The target was a GST N-terminal domain-containing protein from Pseudomonadota.

Target sequence: MKPILFILNMPFEDGPGKMWVCSHCAMIEGALQFNLHWQEHVDIRRIDFAKPREQVVELLGEDNQWLPVLILKDKRTITDPVAIINHLANEFGGAAAHP

Starting antibody Fv, numbered sequentially along each chain: VH: EVQLVESGGGLVQPGGSLRLSCAASGFTFSSYDMNWVRQAPGKGLEWVSWIDDDGSLIYYADSVKGRFTISRDNAKNSLSLQMNSLRDEDTAVYYCARNDASTILSSPDVWGQGTTVTVSS VL: DIQMTQSPSSVSASVGDRVTITCRASQGIWKYLAWYQQKPGKAPKFLIYAAKKLQSGVPSRFSGSGSGTDFTLTISSLQPEDFATYYCLQYYSQPDTFGGGTKVEIK

Modelled complex:
């Protein structure tokens, strides 16, 4: 199985008429655009904002629906977007997050 | 149909080395993460090592780290465990076990019959 | 590492009895608990995954329950072939860890 990367579908509505982007997920989307080869190694799933986030709940449970999250083959999870980008760059090559 | 067959067990002196093999058949070996699990005489099950499907990621139990090396050859459908610096407490039946591939978070679903390693002077 | 405490260590029972075995994790593992059956001289047999889901071919008298830290394997009516040792396994985080086992033996 490939690692699974859950990120929010953006933009999303939260509150009447208010549209948002998740800044953490947007950072990862930017990194993905400049590291297109990662999609061959990572199962990237874009999840609607509204809970329950069924695919996330199935793997991590109702209390762990925070996005973004990278689920690794060794069962670790990473939620910090810089750590996610740097992990992918370290494992699969490409551009890491600039400090 | 789905089969795992371990081999290479035997009697070895403390400090010695032994290499175990596991032959896989009846499934696409390269799609499955693999484990070694051992059981000392009269004792419970102890996880030893895990290797992912392409061999890029490996974990060991602390009790064997630095002494044991897990490897796989997907072209030959084989899993191996190189055991060096063997100790009396390594005496056990060693099982090869396949993880279920239907989800990223999985447990062993198929086991071999085991091979016996005895470490004794 | 996550410690798995399995109890009782053994139970004596008769054919037809209801047998309950428990497994407790040292931290939350959500549903990522498996149960295995092992007979003397044989490899473990996969019974239950995700705490509650029966593997194909496992008799319906076996059931699992629990979530988080406390888990139970139940055999609703013990059969002669069910005398064995049962192990739980957490597969929530590396390293995977087994419980100490519960031996179910003839009374």
């Amino acid at each position: 199985m490939k690692p699974i990367l859950f990120i929010l579908n953006m933009p999303f509505e939260d509150g009447p008429g208010k549209m948002w982007v998740c800044s953490h997920c947007a950072m990862i989307e930017g990194a993905l655009q400049f590291n297109l080869h990662w999609q061959e190694h990572v199962d990237i799933r874009r999840i609607d904002f509204a809970k329950p986030r069924e695919q996330v709940v199935e793997l991590l449970g109702e209390d762990n629906q925070w996005l973004p999250v990278l689920i690794l083959k060794d069962k670790r999870t990473i939620t910090d977007p810089v750590a996610i980008i740097n992990h992918l760059a370290n494992e699969f090559g490409g551009a890491a997050a600039h400090p | 149909e789905v089969q795992l067959v371990e081999s290479g067990g035997g009697l070895v002196q403390p400090g010695g080395s032994l290499r175990l093999s596991c032959a896989a058949s009846g499934f696409t070996f390269s799609s499955y993460d693999m484990n070694w699990v051992r059981q000392a005489p009269g004792k419970g099950l102890e996880w030893v090592s895990w290797i992912d499907d392409d061999g890029s990621l490996i974990y060991y139990a602390d009790s064997v780290k630095g002494r044991f090396t897990i490897s796989r050859d997907n072209a030959k459908n084989s899993l191996s465990l190189q055991m060096n610096s063997l100790r009396d407490e390594d005496t056990a039946v060693y099982y090869c076990a396949r993880n279920d591939a239907s989800t990223i978070l999985s447990s062993p679903d198929v086991w071999g019959q085991g091979t016996t390693v005895t470490v004794s002077s | 590492d996550i410690q798995m405490t399995q109890s009782p260590s053994s139970v004596s029972a008769s054919v037809g009895d209801r047998v309950t075995i428990t497994c407790r994790a040292s931290q939350g593992i959500w549903k990522y608990l498996a149960w295995y059956q092992q007979k003397p001289g044989k490899a473990p047999k996969f019974l239950i995954y995700a705490a509650k889901k029966l593997q194909s071919g496992v008799p319906s008298r076996f059931s699992g329950s629990g979530s988080g830290t406390d888990f139970t394997l139940t055999i609703s009516s013990l059969q002669p072939e069910d005398f064995a040792t049962y192990y739980c396994l957490q597969y929530y985080s590396q390293p995977d860890t087994f419980g100490g086992g519960t031996k179910v033996e003839i009374k």

All structures and effects on binding were computed rather than measured, and may be mistaken.

## Round 1: light-chain Trp30Met

Light-chain Trp30 in CDR-H1's light-chain counterpart, CDR-L1, lay against the target's Glu58, Leu59, Leu60 and Gly61, where a helix gave way to a loop. Changed to methionine, it gave a variant that ranked far lower than the parent sequence, meaning the best design so far. No reliable pose emerged. In this background, the broad indole ring may have supplied packing that a thin, flexible side chain could not.

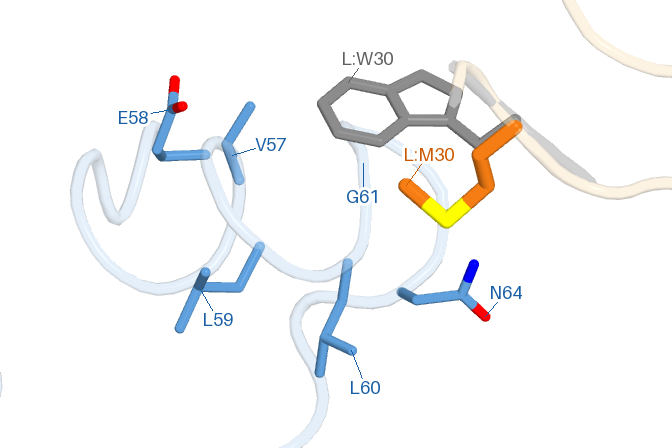
Light-chain Trp30Met is laid onto the parent's pose, with the old side chain gray, the new one orange and the target's Val57 to Gly61 and Asn64 blue. The close-ups each come from a single predicted structure, whose polar contacts are dashed; the description keeps to bonds found in a majority of the models.

## Round 2: light-chain Tyr32Pro

Proline replaced light-chain Tyr32, a CDR-L1 residue that rested on the target's Leu59 and hydrogen-bonded to its backbone. Computed binding went down sharply, and the model could not place the variant with confidence. Proline has neither an aromatic ring nor a hydroxyl, and its constrained backbone may also have distorted the loop.

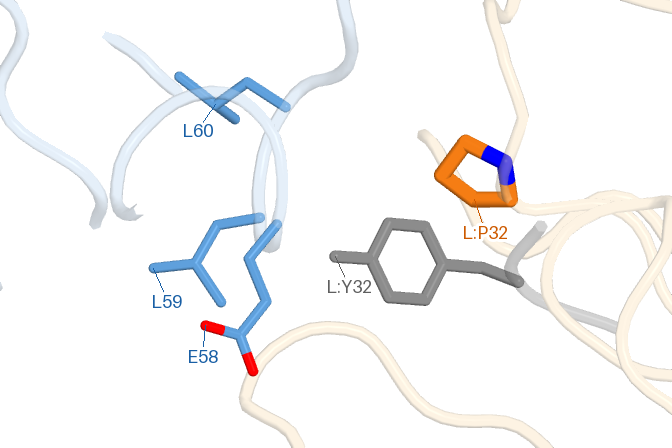
Light-chain Tyr32Pro is shown with the target's Glu58, Leu59 and Leu60.

## Round 3: light-chain Asp96Asn

Light-chain Asp96 in CDR-L3 formed a salt bridge with the target's Lys75. With asparagine there, the design came out far behind in the prediction and had no dependable pose. Because asparagine keeps nearly the same shape, the lost negative charge was the likeliest cause.

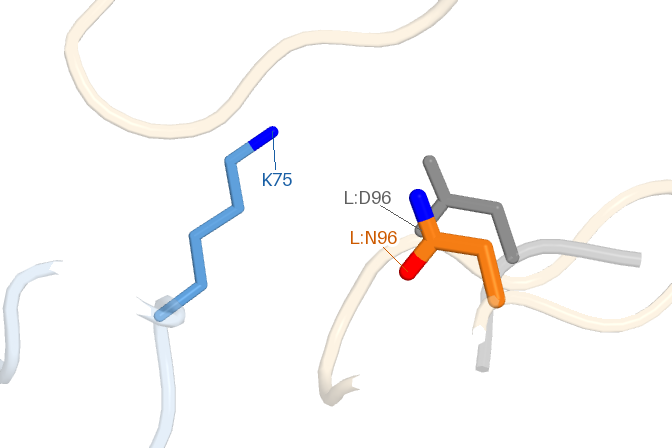
Light-chain Asp96Asn appears beside the target's Lys75.

## Round 4: light-chain Trp30Asn

Light-chain Trp30, covering the target's Glu58 to Gly61, was changed to asparagine. By the model, this variant was much less likely to bind. Its contacts could not be assigned, but a short polar amide probably covered too little of the helix end.

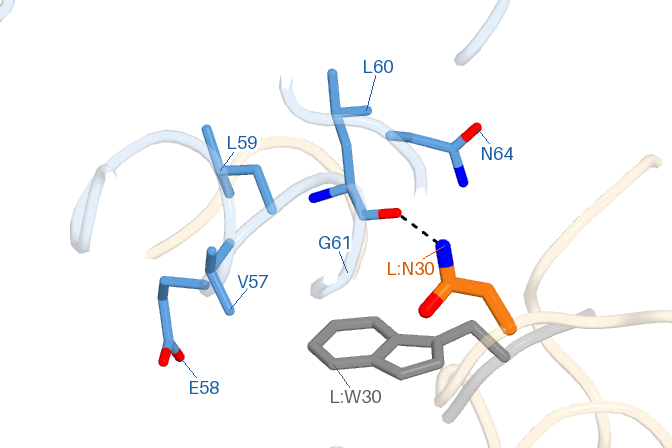
Light-chain Trp30Asn is drawn with the target's Val57 to Gly61 and Asn64.

## Round 5: heavy-chain Ile104Val

Heavy-chain Ile104 in CDR-H3 sat among the target's Met1, Ile4, Ile71 and Lys73. Shortening it to valine made the design rank far lower and left its placement uncertain. Valine is only one carbon smaller, which suggested that reach into this largely hydrophobic patch mattered as well as nonpolar character.

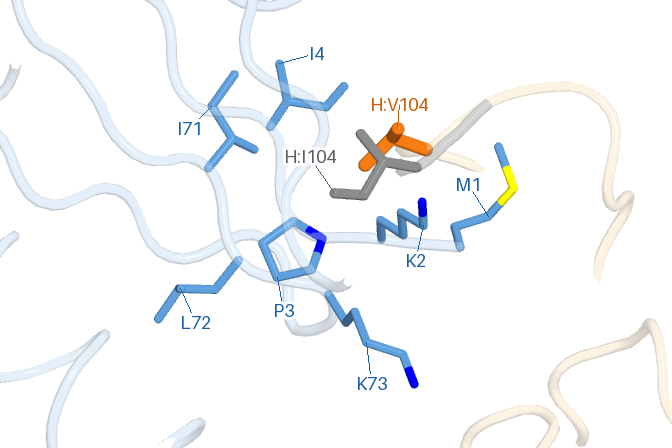
Heavy-chain Ile104Val is shown among target residues including Met1, Ile4, Ile71 and Lys73.

## Round 6: light-chain Tyr91Ala

Alanine replaced light-chain Tyr91 in CDR-L3, whose backbone hydrogen-bonded to the target's Lys75. Computed binding went down, and no trustworthy pose was obtained. Alanine offers the same backbone groups, so the ring may have helped by holding them in position or by flanking the lysine.

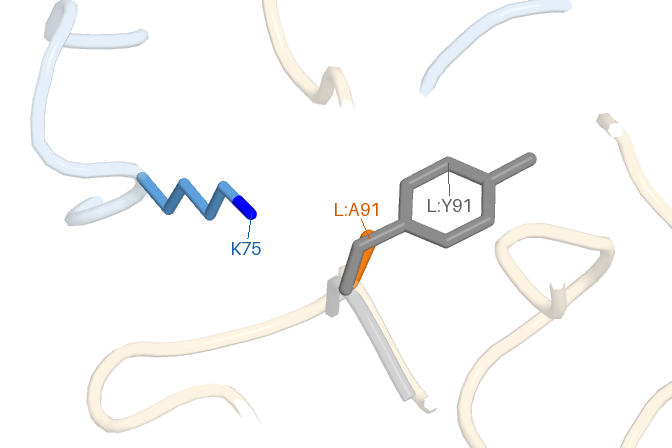
Light-chain Tyr91Ala appears with the target's Lys75.

## Round 7: light-chain Lys31Phe

Light-chain Lys31 in CDR-L1 made a salt bridge with the target's Glu58 and a hydrogen bond to that residue's backbone. The change to phenylalanine came out far behind in the prediction. The pose was unresolved, but a phenyl ring can make neither polar interaction, which plausibly explained the drop.

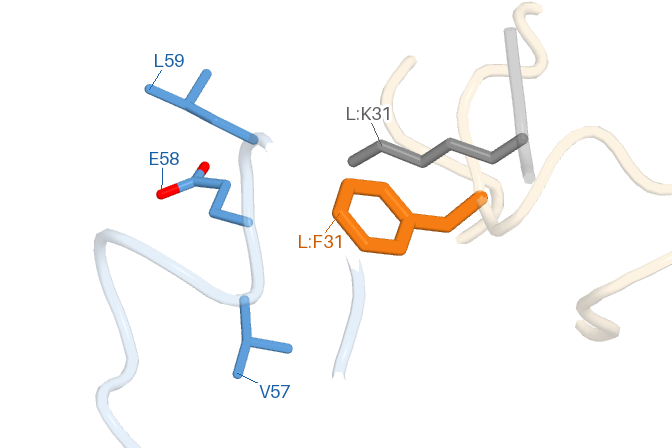
Light-chain Lys31Phe is drawn near the target's Val57, Glu58 and Leu59.

## Round 8: heavy-chain Asp53Arg

Heavy-chain Asp53 in CDR-H2 hydrogen-bonded to the backbone of the target's Met1 and, like heavy-chain Asp52 and Asp54, formed a salt bridge with the target's Lys73. Arginine in its place made binding much less likely, by the model, and gave no convincing pose. A long, positive side chain probably repelled the lysine and disrupted the acidic cluster around it.

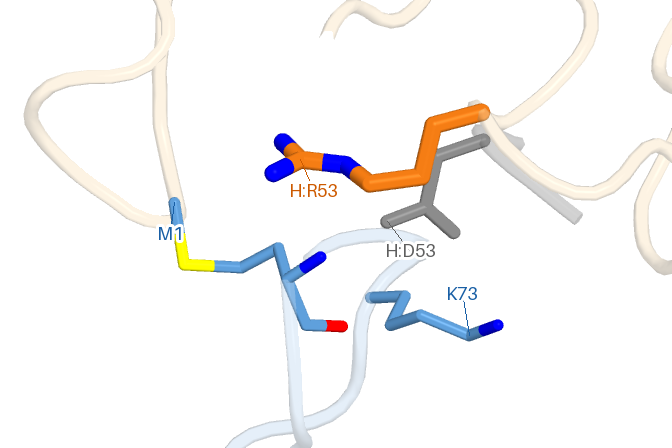
Heavy-chain Asp53Arg is shown with the target's Met1 and Lys73.

## Round 9: light-chain Tyr92Arg

Light-chain Tyr92 in CDR-L3, which only grazed the target's Lys75, was changed to arginine. The variant ranked far higher and became the parent sequence.

Light-chain Arg92 hydrogen-bonded to the backbone of the target's Lys75. Its length and hydrogen-bond donors probably let it reach a carbonyl that tyrosine had left unused. A positive side chain can thus suit a site beside a lysine when its partner is the main chain.

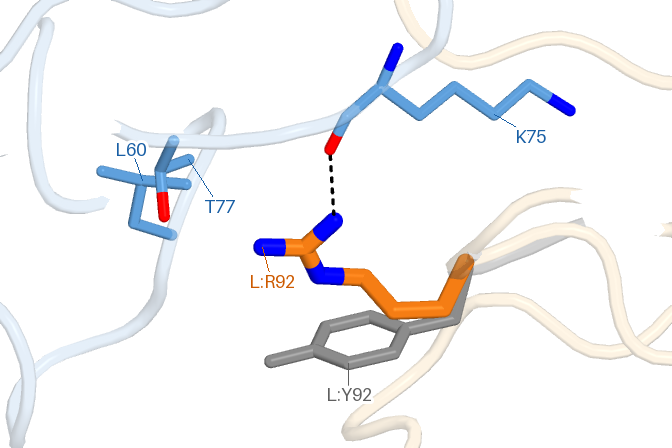
Light-chain Tyr92Arg appears with the target's Leu60, Lys75 and Thr77.

## Round 10: heavy-chain Asn99Asp

Aspartate replaced heavy-chain Asn99, a CDR-H3 residue with no lasting contact with the target. Computed binding went up, and the change was carried forward with light-chain Arg92.

The aspartate made no lasting contact either, but the interface shifted. Heavy-chain Ala101 gained a backbone-to-backbone hydrogen bond with the target's Met1, and heavy-chain Ile104 left the target's Ile4 to settle on its Met1 and Leu59. Heavy-chain Trp50 lost its packing against the target's Asp74, and heavy-chain Asp53 its bond to the target's Met1. An indirect effect on loop shape was possible, though the contacts gave no clear explanation.

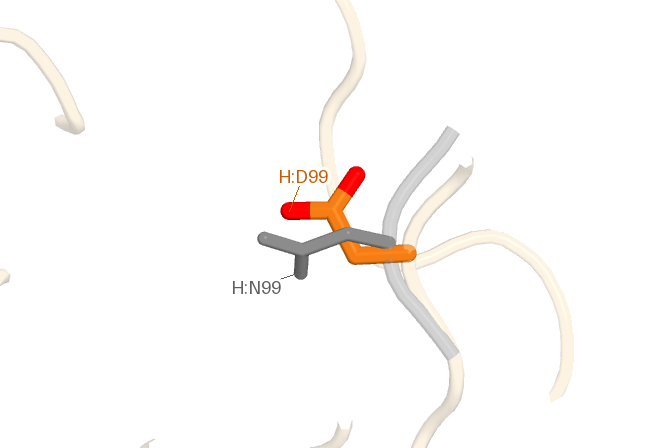
Heavy-chain Asn99Asp is shown with no target residue near enough to draw.

## Round 11: heavy-chain Ile104Lys

Heavy-chain Ile104, now against the target's Met1, Leu59 and Lys75, was changed to lysine. The design came out far behind in the prediction and could not be placed reliably. A positive charge among nonpolar side chains, close to another lysine, was probably costly. Together with valine, this suggested that both size and hydrophobicity mattered here.

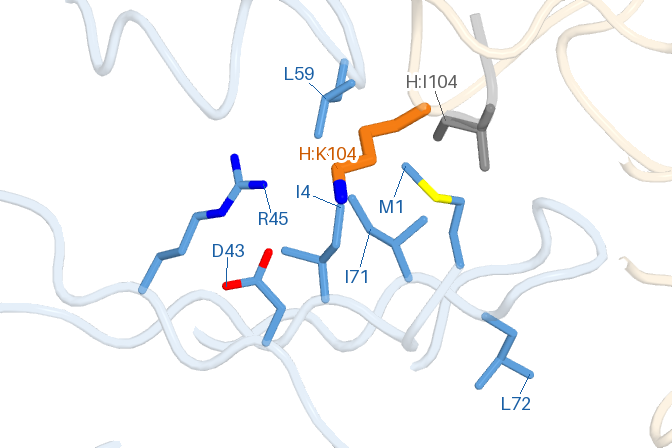
Heavy-chain Ile104Lys is drawn among target residues including Met1, Ile4, Leu59 and Ile71.

## Round 12: light-chain Tyr91His

Light-chain Tyr91 now leaned on the target's Lys75 as well as bonding to it through the backbone. A change to histidine ranked about level with the parent sequence and was not kept. Histidine preserved the backbone bond and traded the packing for a side-chain hydrogen bond to the same lysine. Given the alanine result, either ring seemed to provide support that a methyl group could not.

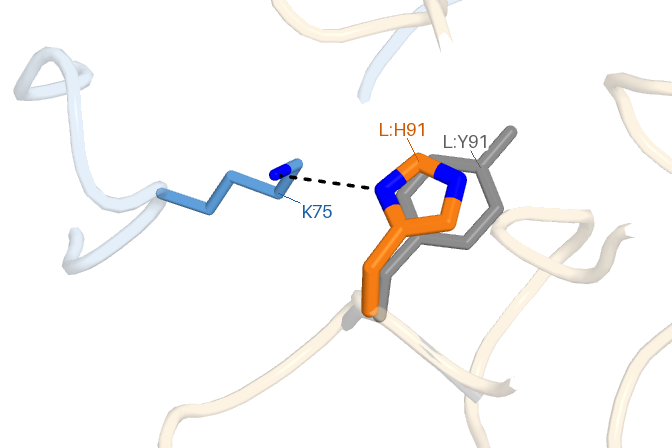
Light-chain Tyr91His appears beside the target's Lys75.

## Round 13: light-chain Lys31Tyr

Tyrosine replaced light-chain Lys31, which lay along the target's Glu58 and formed a salt bridge with it. Computed binding went down steeply.

The tyrosine touched the target's Gly61 and hydrogen-bonded to its Glu62. Light-chain Trp30 gained contact with the target's Asn64 but lost its hold on the target's Val57, and heavy-chain Asp52 stopped packing against the target's Lys73. As with phenylalanine, losing the charge pair was the likely cost, and the new contacts apparently did not repay it.

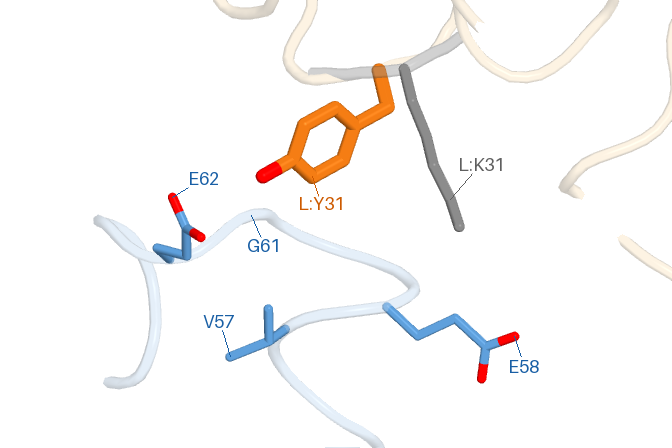
Light-chain Lys31Tyr is shown with the target's Val57, Glu58, Gly61 and Glu62.

## Round 14: light-chain Trp30Met

Light-chain Trp30 now hydrogen-bonded to the backbone of the target's Val57 and Glu58 and covered its Val57, Leu60 and Gly61. Methionine was tried again, and computed binding stayed about the same, so the parent sequence kept tryptophan.

Methionine nestled against the target's Leu60 and Asn64. Light-chain Lys31 swapped its salt bridge with the target's Glu58 for a bond to that residue's backbone. Heavy-chain Asp54 lost its salt bridge with the target's Lys73, and heavy-chain Tyr59 its packing on the target's Asp74. The contrast with round 1 showed that an outcome can depend on background: light-chain Arg92 and heavy-chain Asp99 may have made the interface less reliant on the indole.

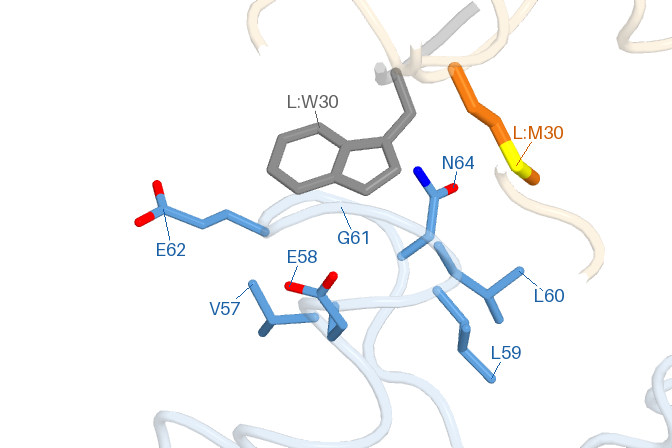
Light-chain Trp30Met is drawn with the target's Val57 to Glu62 and Asn64.

## Round 15: heavy-chain Tyr59Asn

Heavy-chain Tyr59 in CDR-H2 pressed against the target's Asp74 and hydrogen-bonded to it. With asparagine there, the design came out ahead in the prediction and became the parent sequence.

Asparagine kept a hydrogen bond to the target's Asp74, while heavy-chain Trp50 took over the packing. Heavy-chain Asp53 also regained its bond to the backbone of the target's Met1. The smaller donor may have let CDR-H2 fit more closely.

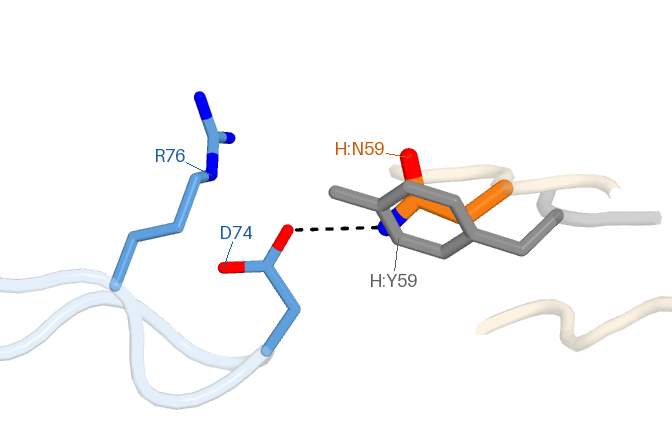
Heavy-chain Tyr59Asn appears with the target's Asp74 and Arg76.

## Round 16: heavy-chain Leu105Val

Heavy-chain Leu105 in CDR-H3, resting on the target's Glu58 and Leu59, was changed to valine. By the model, the variant was much less likely to bind.

Valine touched the target's Lys75 instead. Heavy-chain Ile104 moved from that lysine to the target's Ile4, Ile71 and Lys73, and light-chain Trp30 lost its bonds to the target's backbone. The shorter, beta-branched side chain probably could not reach the helix, letting its neighbours shift.

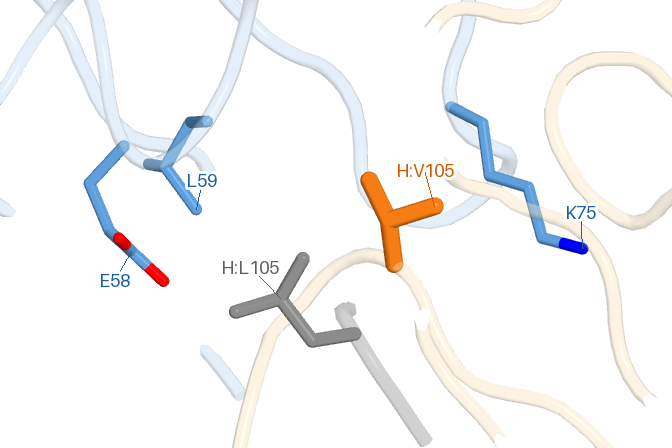
Heavy-chain Leu105Val is shown with the target's Glu58, Leu59 and Lys75.

## Round 17: heavy-chain Ala101Val

Valine replaced heavy-chain Ala101 in CDR-H3, which just brushed the target's Met1. The variant ranked lower. Valine made the same faint contact, while heavy-chain Leu105 lost its packing on the target's Leu59 and light-chain Tyr91 its packing on the target's Lys75. The added bulk may have nudged the loop out of position.

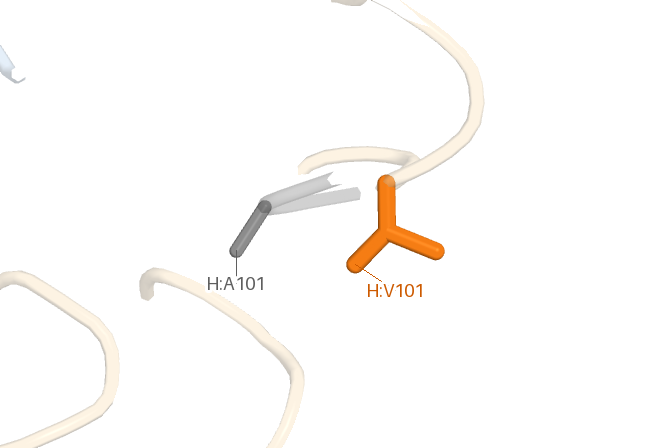
Heavy-chain Ala101Val appears with no target residue close enough to include.

## Round 18: light-chain Arg92Asn

Light-chain Arg92, hydrogen-bonded to the backbone of the target's Lys75, was changed to asparagine. Computed binding went down a long way.

Asparagine scarcely reached that lysine. Heavy-chain Ile104 shifted from the target's Leu59 and Lys75 to its Ile4 and Lys73, heavy-chain Leu105 met the target's Lys75, and heavy-chain Asp53 lost its bond to the target's Met1. Asparagine and tyrosine can both donate hydrogen bonds, so arginine's advantage probably lay in its reach, its charge or both.

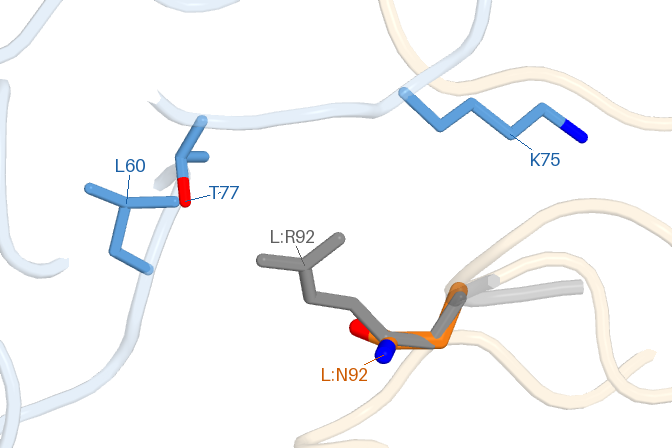
Light-chain Arg92Asn is drawn with the target's Leu60, Lys75 and Thr77.

## What the predictions favored

The best design came from round 15. It combined light-chain Tyr92Arg with heavy-chain Asn99Asp and Tyr59Asn, ranked far higher than the start, and had a confidently predicted interface.

Final sequence: VH: EVQLVESGGGLVQPGGSLRLSCAASGFTFSSYDMNWVRQAPGKGLEWVSWIDDDGSLINYADSVKGRFTISRDNAKNSLSLQMNSLRDEDTAVYYCARDDASTILSSPDVWGQGTTVTVSS VL: DIQMTQSPSSVSASVGDRVTITCRASQGIWKYLAWYQQKPGKAPKFLIYAAKKLQSGVPSRFSGSGSGTDFTLTISSLQPEDFATYYCLQYRSQPDTFGGGTKVEIK

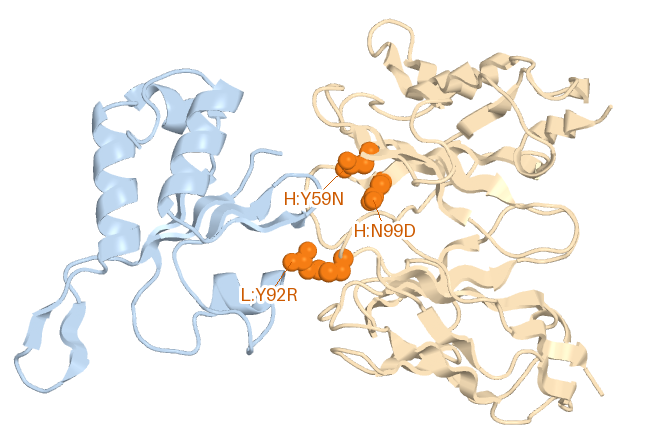
The final complex is shown with the target pale blue, the binder pale orange and the side chains that differ from the start as orange spheres.

Around the target's Lys73, Asp74 and Lys75, the predictions favored well-placed polar groups. Heavy-chain Asp52, Asp53 and Asp54 paired with the first lysine, and heavy-chain Asn59 offered the aspartate a compact donor, with heavy-chain Trp50 and Leu57 packing alongside. The second lysine was best served by arginine at light-chain 92 and a ring, tyrosine or histidine, at light-chain 91. Aspartate was preferred to asparagine at light-chain 96 and heavy-chain 99, although neither was among the final direct contacts.

Along the target's Val57 to Leu60 helix segment and the nearby Met1, the predictions favored hydrophobic side chains with enough reach: heavy-chain Ile104 and Leu105, and light-chain Tyr32 and Trp30. Methionine could stand in for the tryptophan only in the improved background. Light-chain Lys31 supplied a positive partner for the target's Glu58.

In the heavy chain, the model disfavored valine at 101, 104 or 105 and a positive charge at 53 or 104. In the light chain, it disfavored aromatic rings at 31, proline at 32, alanine at 91 and asparagine at 30, 92 or 96.